# Designing a nanobody against a Veillonella DUF3343 protein

Our target was a DUF3343 domain-containing protein from Veillonella.

Target sequence: MLTTKPTLIITFPTTTQTMAAERCCEHHHLPGRLVPIPAILSAGCGLSWAADPSDKEGLLRAFADDGITYETVTVIDL

Starting nanobody, numbered sequentially along the chain: EVQLVESGGGLVQTGDSLRLSCAASGSSSGNQIMAWFRQAPGKQRELVARVRDDGSTYYADFAKVRFTISRDTAKQTVYLQMSSLRPEDTAVYYCAVLNDEGQYWGQGTQVTVSS

The two are predicted to dock like this:
């Protein structure tokens, strides 16, 4: 039995965009939460947005509509 | 730029309450998000709660009932009131601040809940 599951991770080029994404999700009742960027994706420090992979299209559409620039969009097992 | 000083951790018993504090200094533009994360041994660091400069809050599911985040904007301090503590709440709790200059982390404060 696996203890990990596929998780959508969205990263952003700046902290300002990360905060904007979190605000966007709250205002639009979109799923997800802030998580530290998984080490497999980046050696640097930072926060990313984690959500269920099925929510990808809705999240990316909302970010685009609000002018939020995202950097990496990927699914990894967490 | 921003320096974070955490306090309030310690050893407590199941059912006890504990209040964590984190004071931020050095920010010229104010801290737009103040948050608490936690990391148990062998687990990934996870969000506990965050509060924005407009006062809005978000809580992880495990925290919604038992924990309360608040901030004192004048002191640039964020608090985490933890109630009904359980052994699974044992972790290092980290304060985090996000602002226009970047993100900043405290050194962490240990919370240990014995049965």
């Amino acid at each position: 039995m696996l203890t990990t599951k596929p998780t959508l991770i969205i990263t952003f080029p700046t902290t300002t965009q990360t905060m904007a994404a979190e605000r966007c999700c709250e205002h639009h009742h979109l799923p997800g939460r802030l998580v530290p960027i998984p080490a497999i994706l980046s050696a640097g420090c930072g926060l990313s947005w984690a959500a269920d992979p099925s929510d990808k299209e809705g999240l990316l559409r909302a970010f685009a509509d609000d002018g939020i620039t995202y950097e990496t969009v990927t699914v990894i097992d967490l | 730029e921003v320096q974070l000083v955490e306090s309030g951790g310690g050893l407590v018993q199941t059912g006890d309450s504990l209040r964590l504090s984190c004071a931020a200094s050095g920010s010229s533009s104010g801290n737009q998000i103040m948050a608490w994360f936690r990391q148990a041994p062998g687990k990934q660091r996870e969000l506990v709660a965050r509060v924005r400069d407009d006062g809005s809050t978000y809580y992880a599911d495990f925290a919604k009932v038992r924990f309360t985040i608040s901030r004192d904007t004048a002191k640039q301090t964020v608090y985490l009131q933890m109630s009904s503590l359980r052994p699974e709440d044992t972790a290092v709790y980290y304060c985090a601040v996000l602002n226009d200059e970047g993100q900043y982390w405290g050194q962490g404060t240990q919370v240990t809940v014995s049965s």

All structures and binding effects here were computed rather than measured, and may be mistaken.

## The helical face

We began with L98Y, in CDR3, and this design was predicted to underperform the starting baseline by a wide margin. The binder's Leu98 had rested against the target's Thr15, Met19 and Leu47. With tyrosine, no reliable pose emerged. Perhaps a rigid ring with a polar tip fitted poorly among those largely nonpolar neighbours.

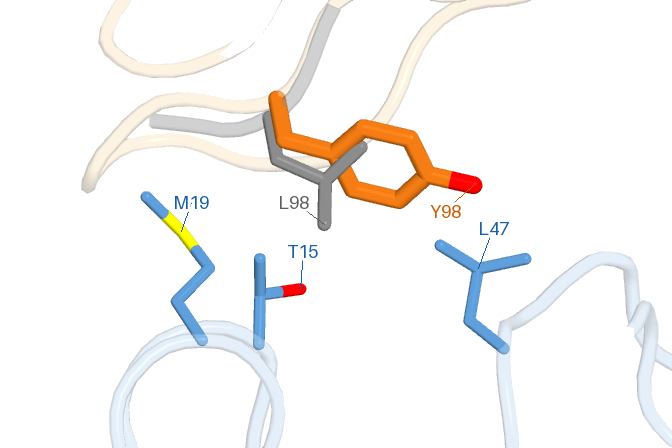
L98Y beside the target's Thr15, Met19 and Leu47, with the old side chain in gray, the new one in orange and target residues in blue. The close-ups each come from a single predicted structure, whose polar contacts are dashed; some don't hold up in repeat predictions, and the text doesn't count them.

For R52M, in CDR2, the predicted affinity was severely compromised. The binder's Arg52 had formed salt bridges with the target's Glu22 and Glu26, while lying against the like-charged Arg23. Methionine kept much of the length, yet the complex could not be placed with confidence. The positive charge was presumably worth more than any repulsion it caused.

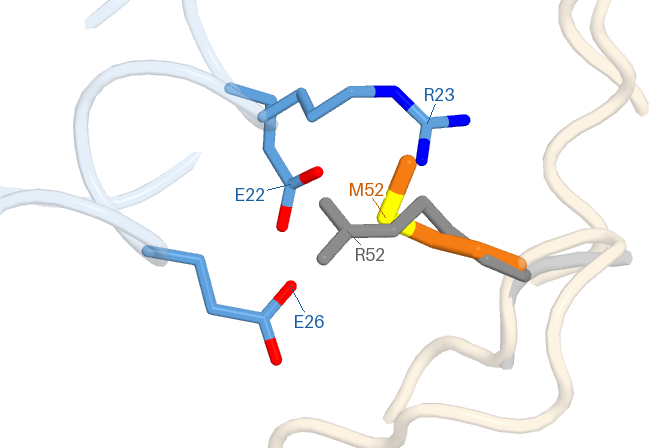
R52M, laid onto the earlier pose, with the target's Glu22, Arg23 and Glu26.

What S56Q/T57Q produced, also in CDR2, was weaker predicted binding. The binder's Ser56 had only grazed the target's Glu26, and Thr57 had no lasting contact. The double glutamine design left the pose uncertain, and such sparse contacts don't tell us why, or which swap mattered.

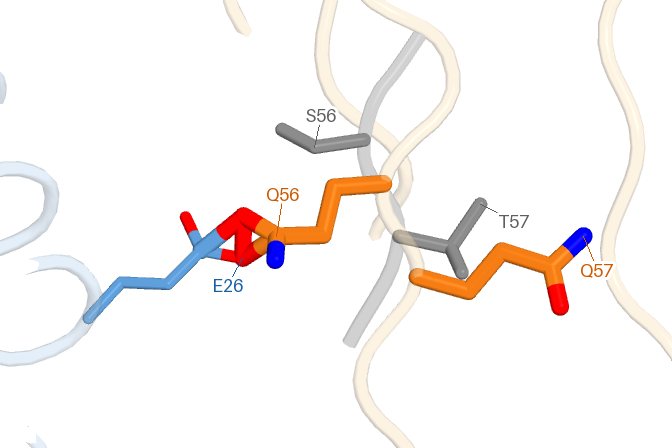
S56Q/T57Q near the target's Glu26.

Next came R50N/N99Y, and its computed consequence for complex formation was a large loss. In the binder's CDR2, Arg50 had paired with the target's Glu22 and Glu26; in CDR3, Asn99 had brushed Thr15 and Met19. No dependable pose remained. Losing the charge or adding the ring could each have hurt, and we kept the starting design.

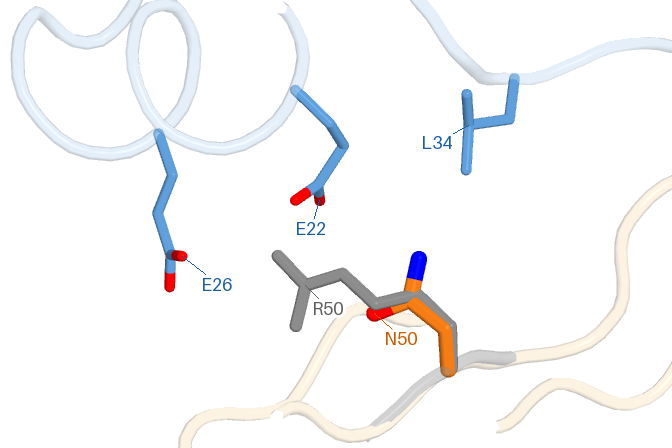
R50N, laid onto the earlier pose, with the target's Glu22, Glu26 and Leu34.

## Around the target's Met19

The bottom line on I33M, in CDR1, was improved binding in the prediction. The binder's Ile33 had packed against the target's Met19 alone, whereas methionine also reached Glu22 and Leu34. A longer, unbranched side chain apparently spread better over this surface, even though the binder's Gln103 lost its hydrogen bond to the backbone of the target's Leu47. This became the baseline.

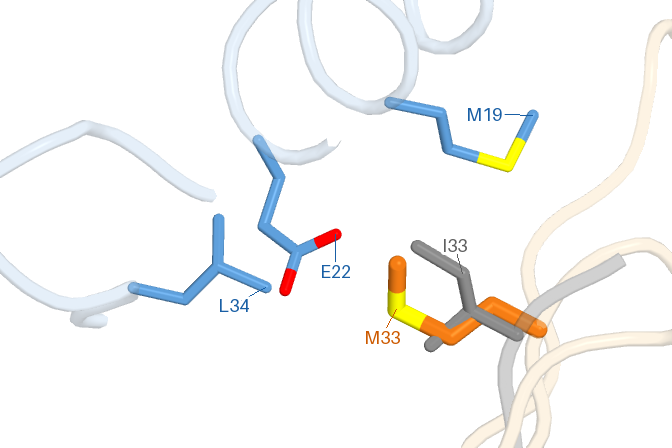
I33M with the target's Met19, Glu22 and Leu34.

For L98F, the model indicated impaired binding. Phenylalanine kept leucine's contacts with the target's Thr15 and Leu47 but let go of Met19. It lacks tyrosine's hydroxyl, so we could infer that the ring itself suited this site less well than leucine did.

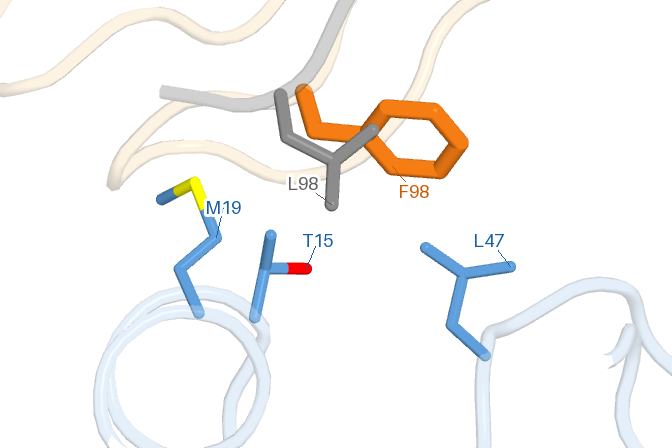
L98F with the target's Thr15, Met19 and Leu47.

## The acidic patch and the loop before Leu47

The S56E design was predicted to fall far short of the baseline. Where the binder's serine had skimmed the target's Glu26, glutamate gave no trustworthy pose. Repulsion between acids was plausible, but the earlier design with neutral glutamine here had also suffered, so size might have contributed too.

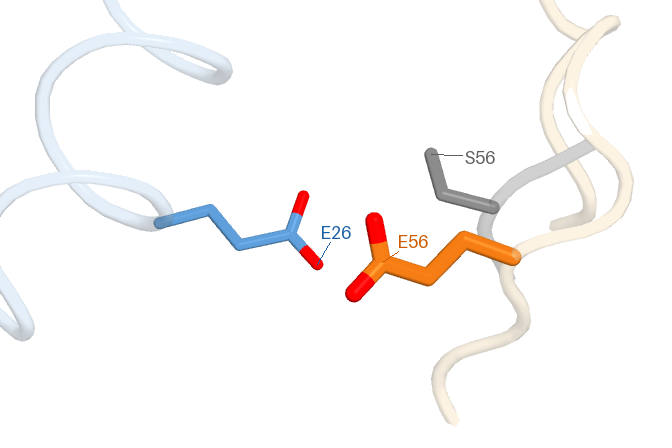
S56E beside the target's Glu26.

With Y58R, in CDR2, the predicted affinity improved. The binder's Tyr58 had hardly met the target's Gly32 and Arg33. Arginine formed a salt bridge with Glu22 and a hydrogen bond to the Gly32 backbone, so a long, positive side chain seemed to suit this acidic patch.

Elsewhere, the binder's Arg52 lost its salt bridge to the target's Glu26 but bonded to the Met19 backbone, and the binder's Gln103 regained its bond to the target's Leu47. We carried Y58R forward.

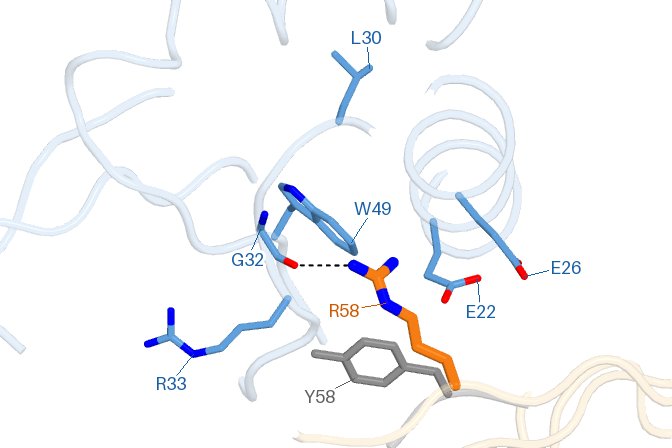
Y58R with the target's Glu22, Glu26, Leu30, Gly32, Arg33 and Trp49.

What R50L/Q103E yielded was tighter predicted binding. At binder position 50, salt bridges to the target's Glu22 and Glu26 gave way to leucine packing against Glu22. In CDR3, Gln103 had touched the target's Gly46 and bonded to the Leu47 backbone. Glutamate kept those contacts, packed against Cys45 and bonded to the Gly46 backbone as well, as one might expect of a carboxylate near backbone NH groups.

The binder's Arg52 also recovered its salt bridge to Glu26 and moved off Arg23, and its Asn31 settled against Met19, although Arg52 and Arg58 lost their bonds to the target's backbone. Perhaps Arg58 had made the charge at position 50 dispensable. Neither swap could be credited alone, and both entered the baseline.

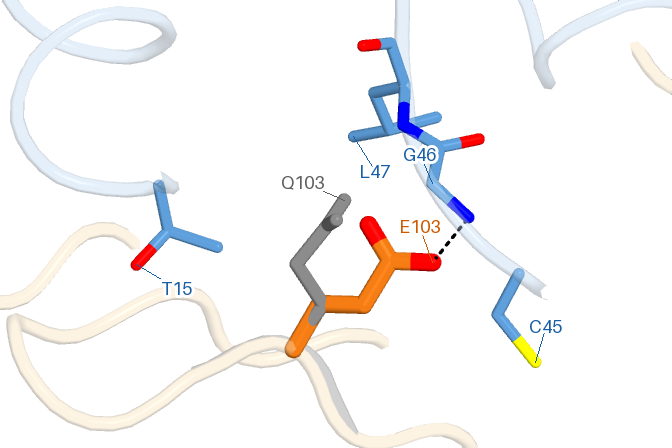
Q103E with the target's Thr15, Cys45, Gly46 and Leu47.

Then came L98Y/E103D, which was computed to bring a large loss in binding. Tyrosine retained leucine's contacts with the target's Met19 and Leu47 and added Thr15. The shorter aspartate held Cys45 and the Gly46 backbone, but no longer packed on Gly46 or bonded to Leu47. The binder's Trp105 and Asn31 also lost their packing, while its Arg58 gained some against the target's Glu26. Tyrosine had fared badly before, so we could not pin this on aspartate.

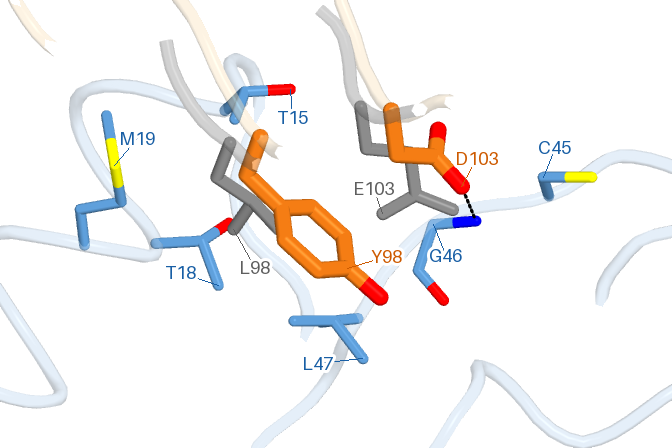
L98Y/E103D with the target's Thr15, Thr18, Met19, Cys45, Gly46 and Leu47.

## The rim near Thr15 and Arg23

For G102L, in CDR3, the prediction came down to much poorer binding. The binder's Gly102 had only just reached the target's Thr15, and leucine made no consistent contact. That did not explain so large a drop, though a bulky hydrophobic group might have disturbed the loop.

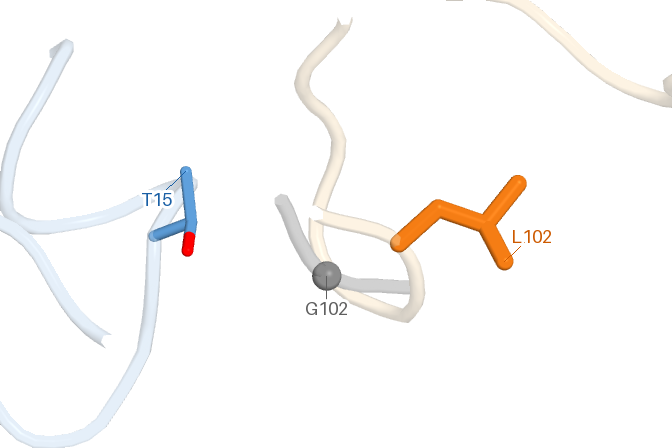
G102L near the target's Thr15.

For N31E, in CDR1, the model returned essentially unaltered binding. Like asparagine, glutamate lay against the target's Met19, and it added a salt bridge with Arg23. Meanwhile, the binder's Asp100 lost its hydrogen bond to the target's Thr16. The changes may have cancelled, or the new salt bridge may have been worth little. We kept Asn31.

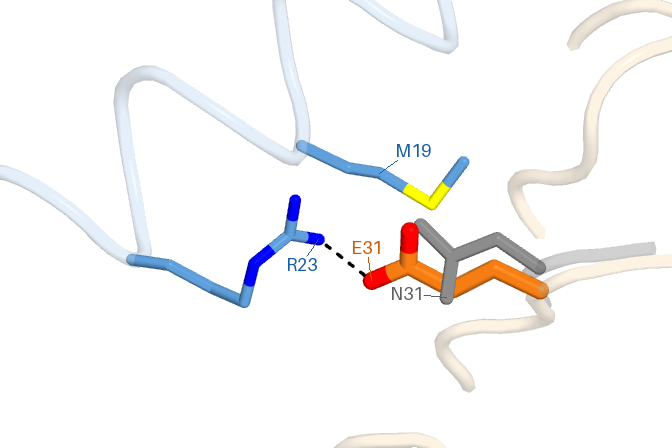
N31E with the target's Met19 and Arg23.

## CDR2 and the neighbouring loops

The R58H design was predicted to bind less well than the baseline. In that baseline, the binder's Arg58 packed against the target's Glu22, bonded to its backbone, and formed salt bridges with Glu22 and Glu26. Histidine offered only a hydrogen bond to Glu26. Being shorter and mostly uncharged, it probably could not do arginine's job.

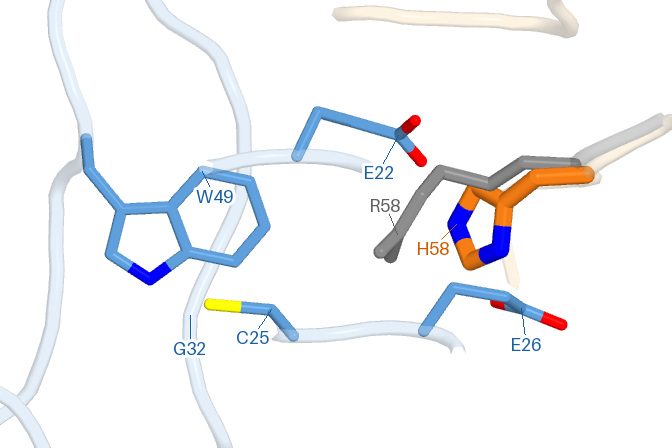
R58H with the target's Glu22, Cys25, Glu26, Gly32 and Trp49.

With R52L, the expected affinity was badly compromised. The binder's Arg52 had lain along the target's Glu26 and paired with both it and Glu22, and leucine left no convincing pose. As with methionine, a hydrophobic side chain seemed no substitute for the charge.

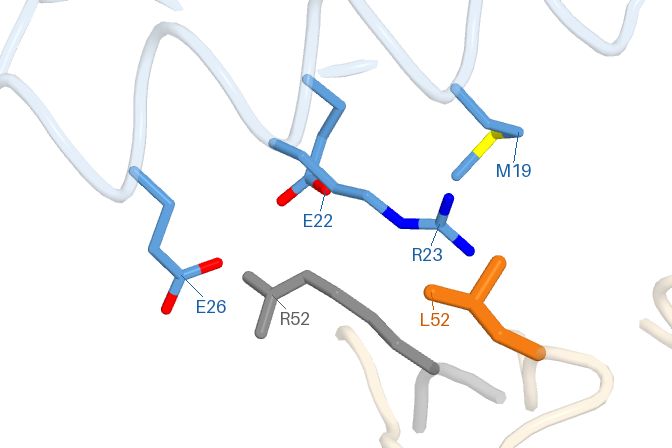
R52L with the target's Met19, Glu22, Arg23 and Glu26.

Back in CDR3, G102D produced about the same predicted binding as the baseline. Aspartate, like glycine, merely skirted the target's Thr15. So this binder position could take a side chain, and the trouble with leucine had probably been more than the loss of glycine's flexibility. We left Gly102 in place.

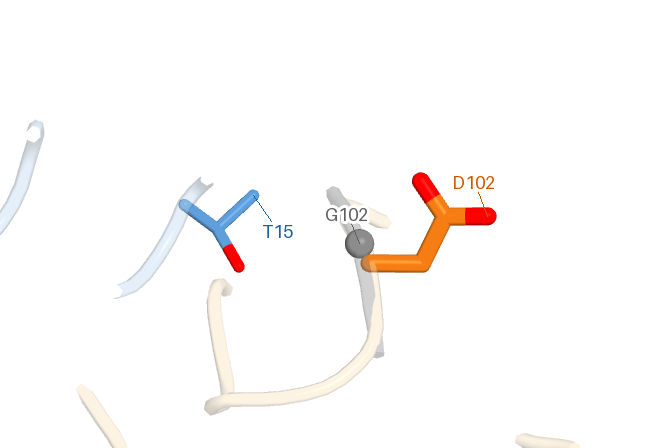
G102D near the target's Thr15.

The pair N31T/G102T made no real difference to computed complex formation. The binder's Thr31 leaned on the target's Met19 as asparagine had, and Thr102 stayed at the fringe of Thr15. Small polar residues appeared acceptable at both sites, and the baseline stood.

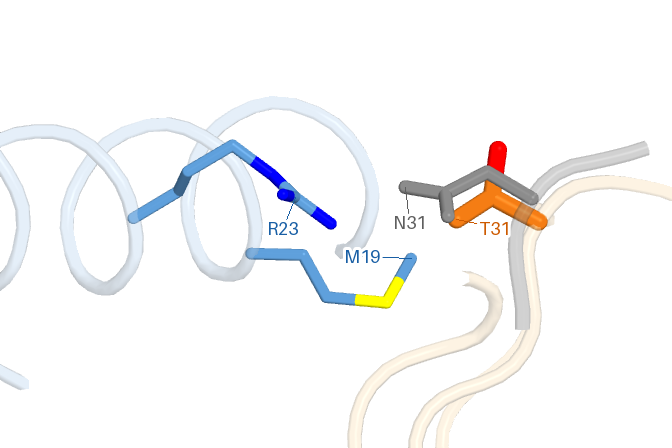
N31T with the target's Met19 and Arg23.

The upshot of R52T was far poorer predicted binding. Threonine scarcely reached the target's Glu22, Arg23 and Glu26, and arginine's salt bridges were gone. The binder's Arg58 also lost its packing and backbone bond at Glu22, and its Asn31 left Met19. New contacts from the binder's Phe37 and Leu98, to Leu34 and Thr15 respectively, did not compensate. Arg52 seemed to help hold its neighbours in position.

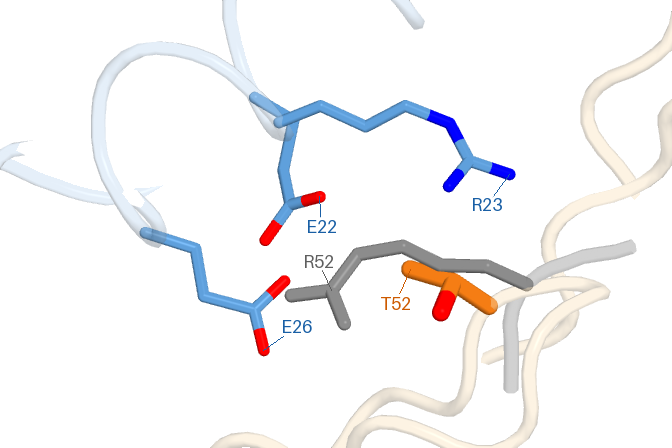
R52T with the target's Glu22, Arg23 and Glu26.

For L50N/R52T, the model pointed to greatly impaired binding. Asparagine replaced leucine's packing against the target's Glu22 with a hydrogen bond, while threonine only brushed Glu22 and Arg23. The binder's Arg58 again loosened from Glu22, although its Met33 and Leu98 picked up the target's Leu34 and Thr18. R52T alone had caused a large drop, so we could say only that asparagine did not rescue it.

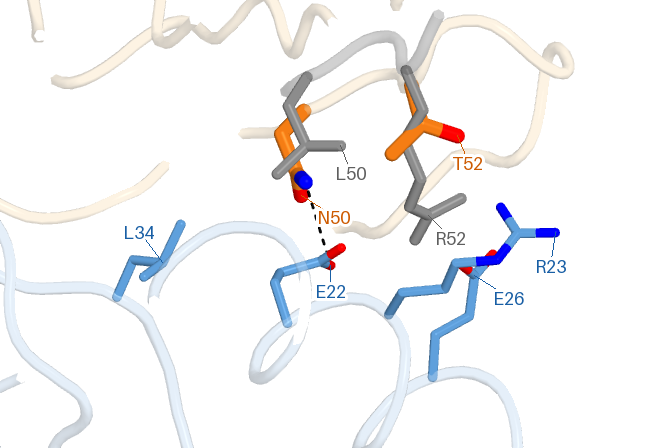
L50N/R52T with the target's Glu22, Arg23, Glu26 and Leu34.

The L50I/D53S design, with both swaps in CDR2, was predicted to roughly match the baseline. Isoleucine packed against the target's Glu22 as leucine had. Serine dropped the faint contact between the binder's Asp53 and the target's Arg23, and the binder's Leu98 gained Thr18. Either aliphatic shape appeared to serve at position 50, and we did not keep the swaps.

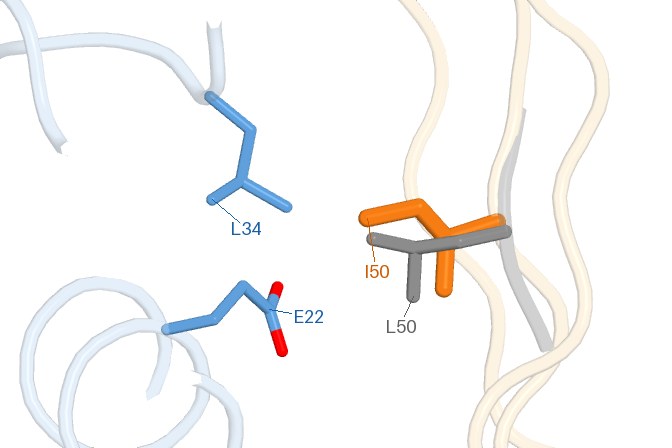
L50I with the target's Glu22 and Leu34.

## The whole interface

The best design carried I33M/R50L/Y58R/Q103E. It was predicted to bind far better than the start, with a confidently modelled interface.

Its sequence: EVQLVESGGGLVQTGDSLRLSCAASGSSSGNQMMAWFRQAPGKQRELVALVRDDGSTRYADFAKVRFTISRDTAKQTVYLQMSSLRPEDTAVYYCAVLNDEGEYWGQGTQVTVSS

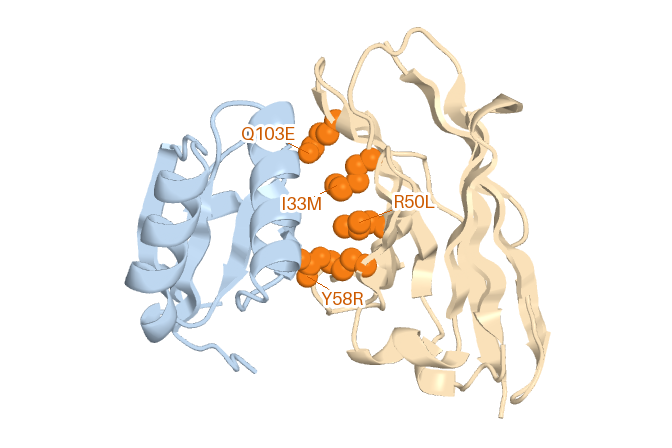
The final complex, with the target in pale blue, the binder in pale orange and the side chains that differ from the start as orange spheres.

So what did this target want? Above all, the predictions favored long, positive side chains facing its helical Glu22 and Glu26, supplied by the binder's Arg52 and Arg58. With those in place, leucine or isoleucine served at position 50.

They also favored flexible, nonpolar side chains around the target's Met19 and Leu47, namely the binder's Met33 and Leu98. The framework completed that surface, with Phe37 and Trp105 on the target's Leu47 and Arg45 on its Pro36. In CDR3, Asn99 and Asp100 hydrogen-bonded to the target's Thr15 and Thr16, and Glu103 reached the backbone of Gly46 and Leu47, though its benefit was seen only together with Leu50.

The predictions argued against giving up either arginine, against aromatic rings at binder position 98, and against glutamate at 56 or leucine at 102. Positions 31 and 102 accepted the polar and acidic residues tried there, but those swaps brought no predicted gain.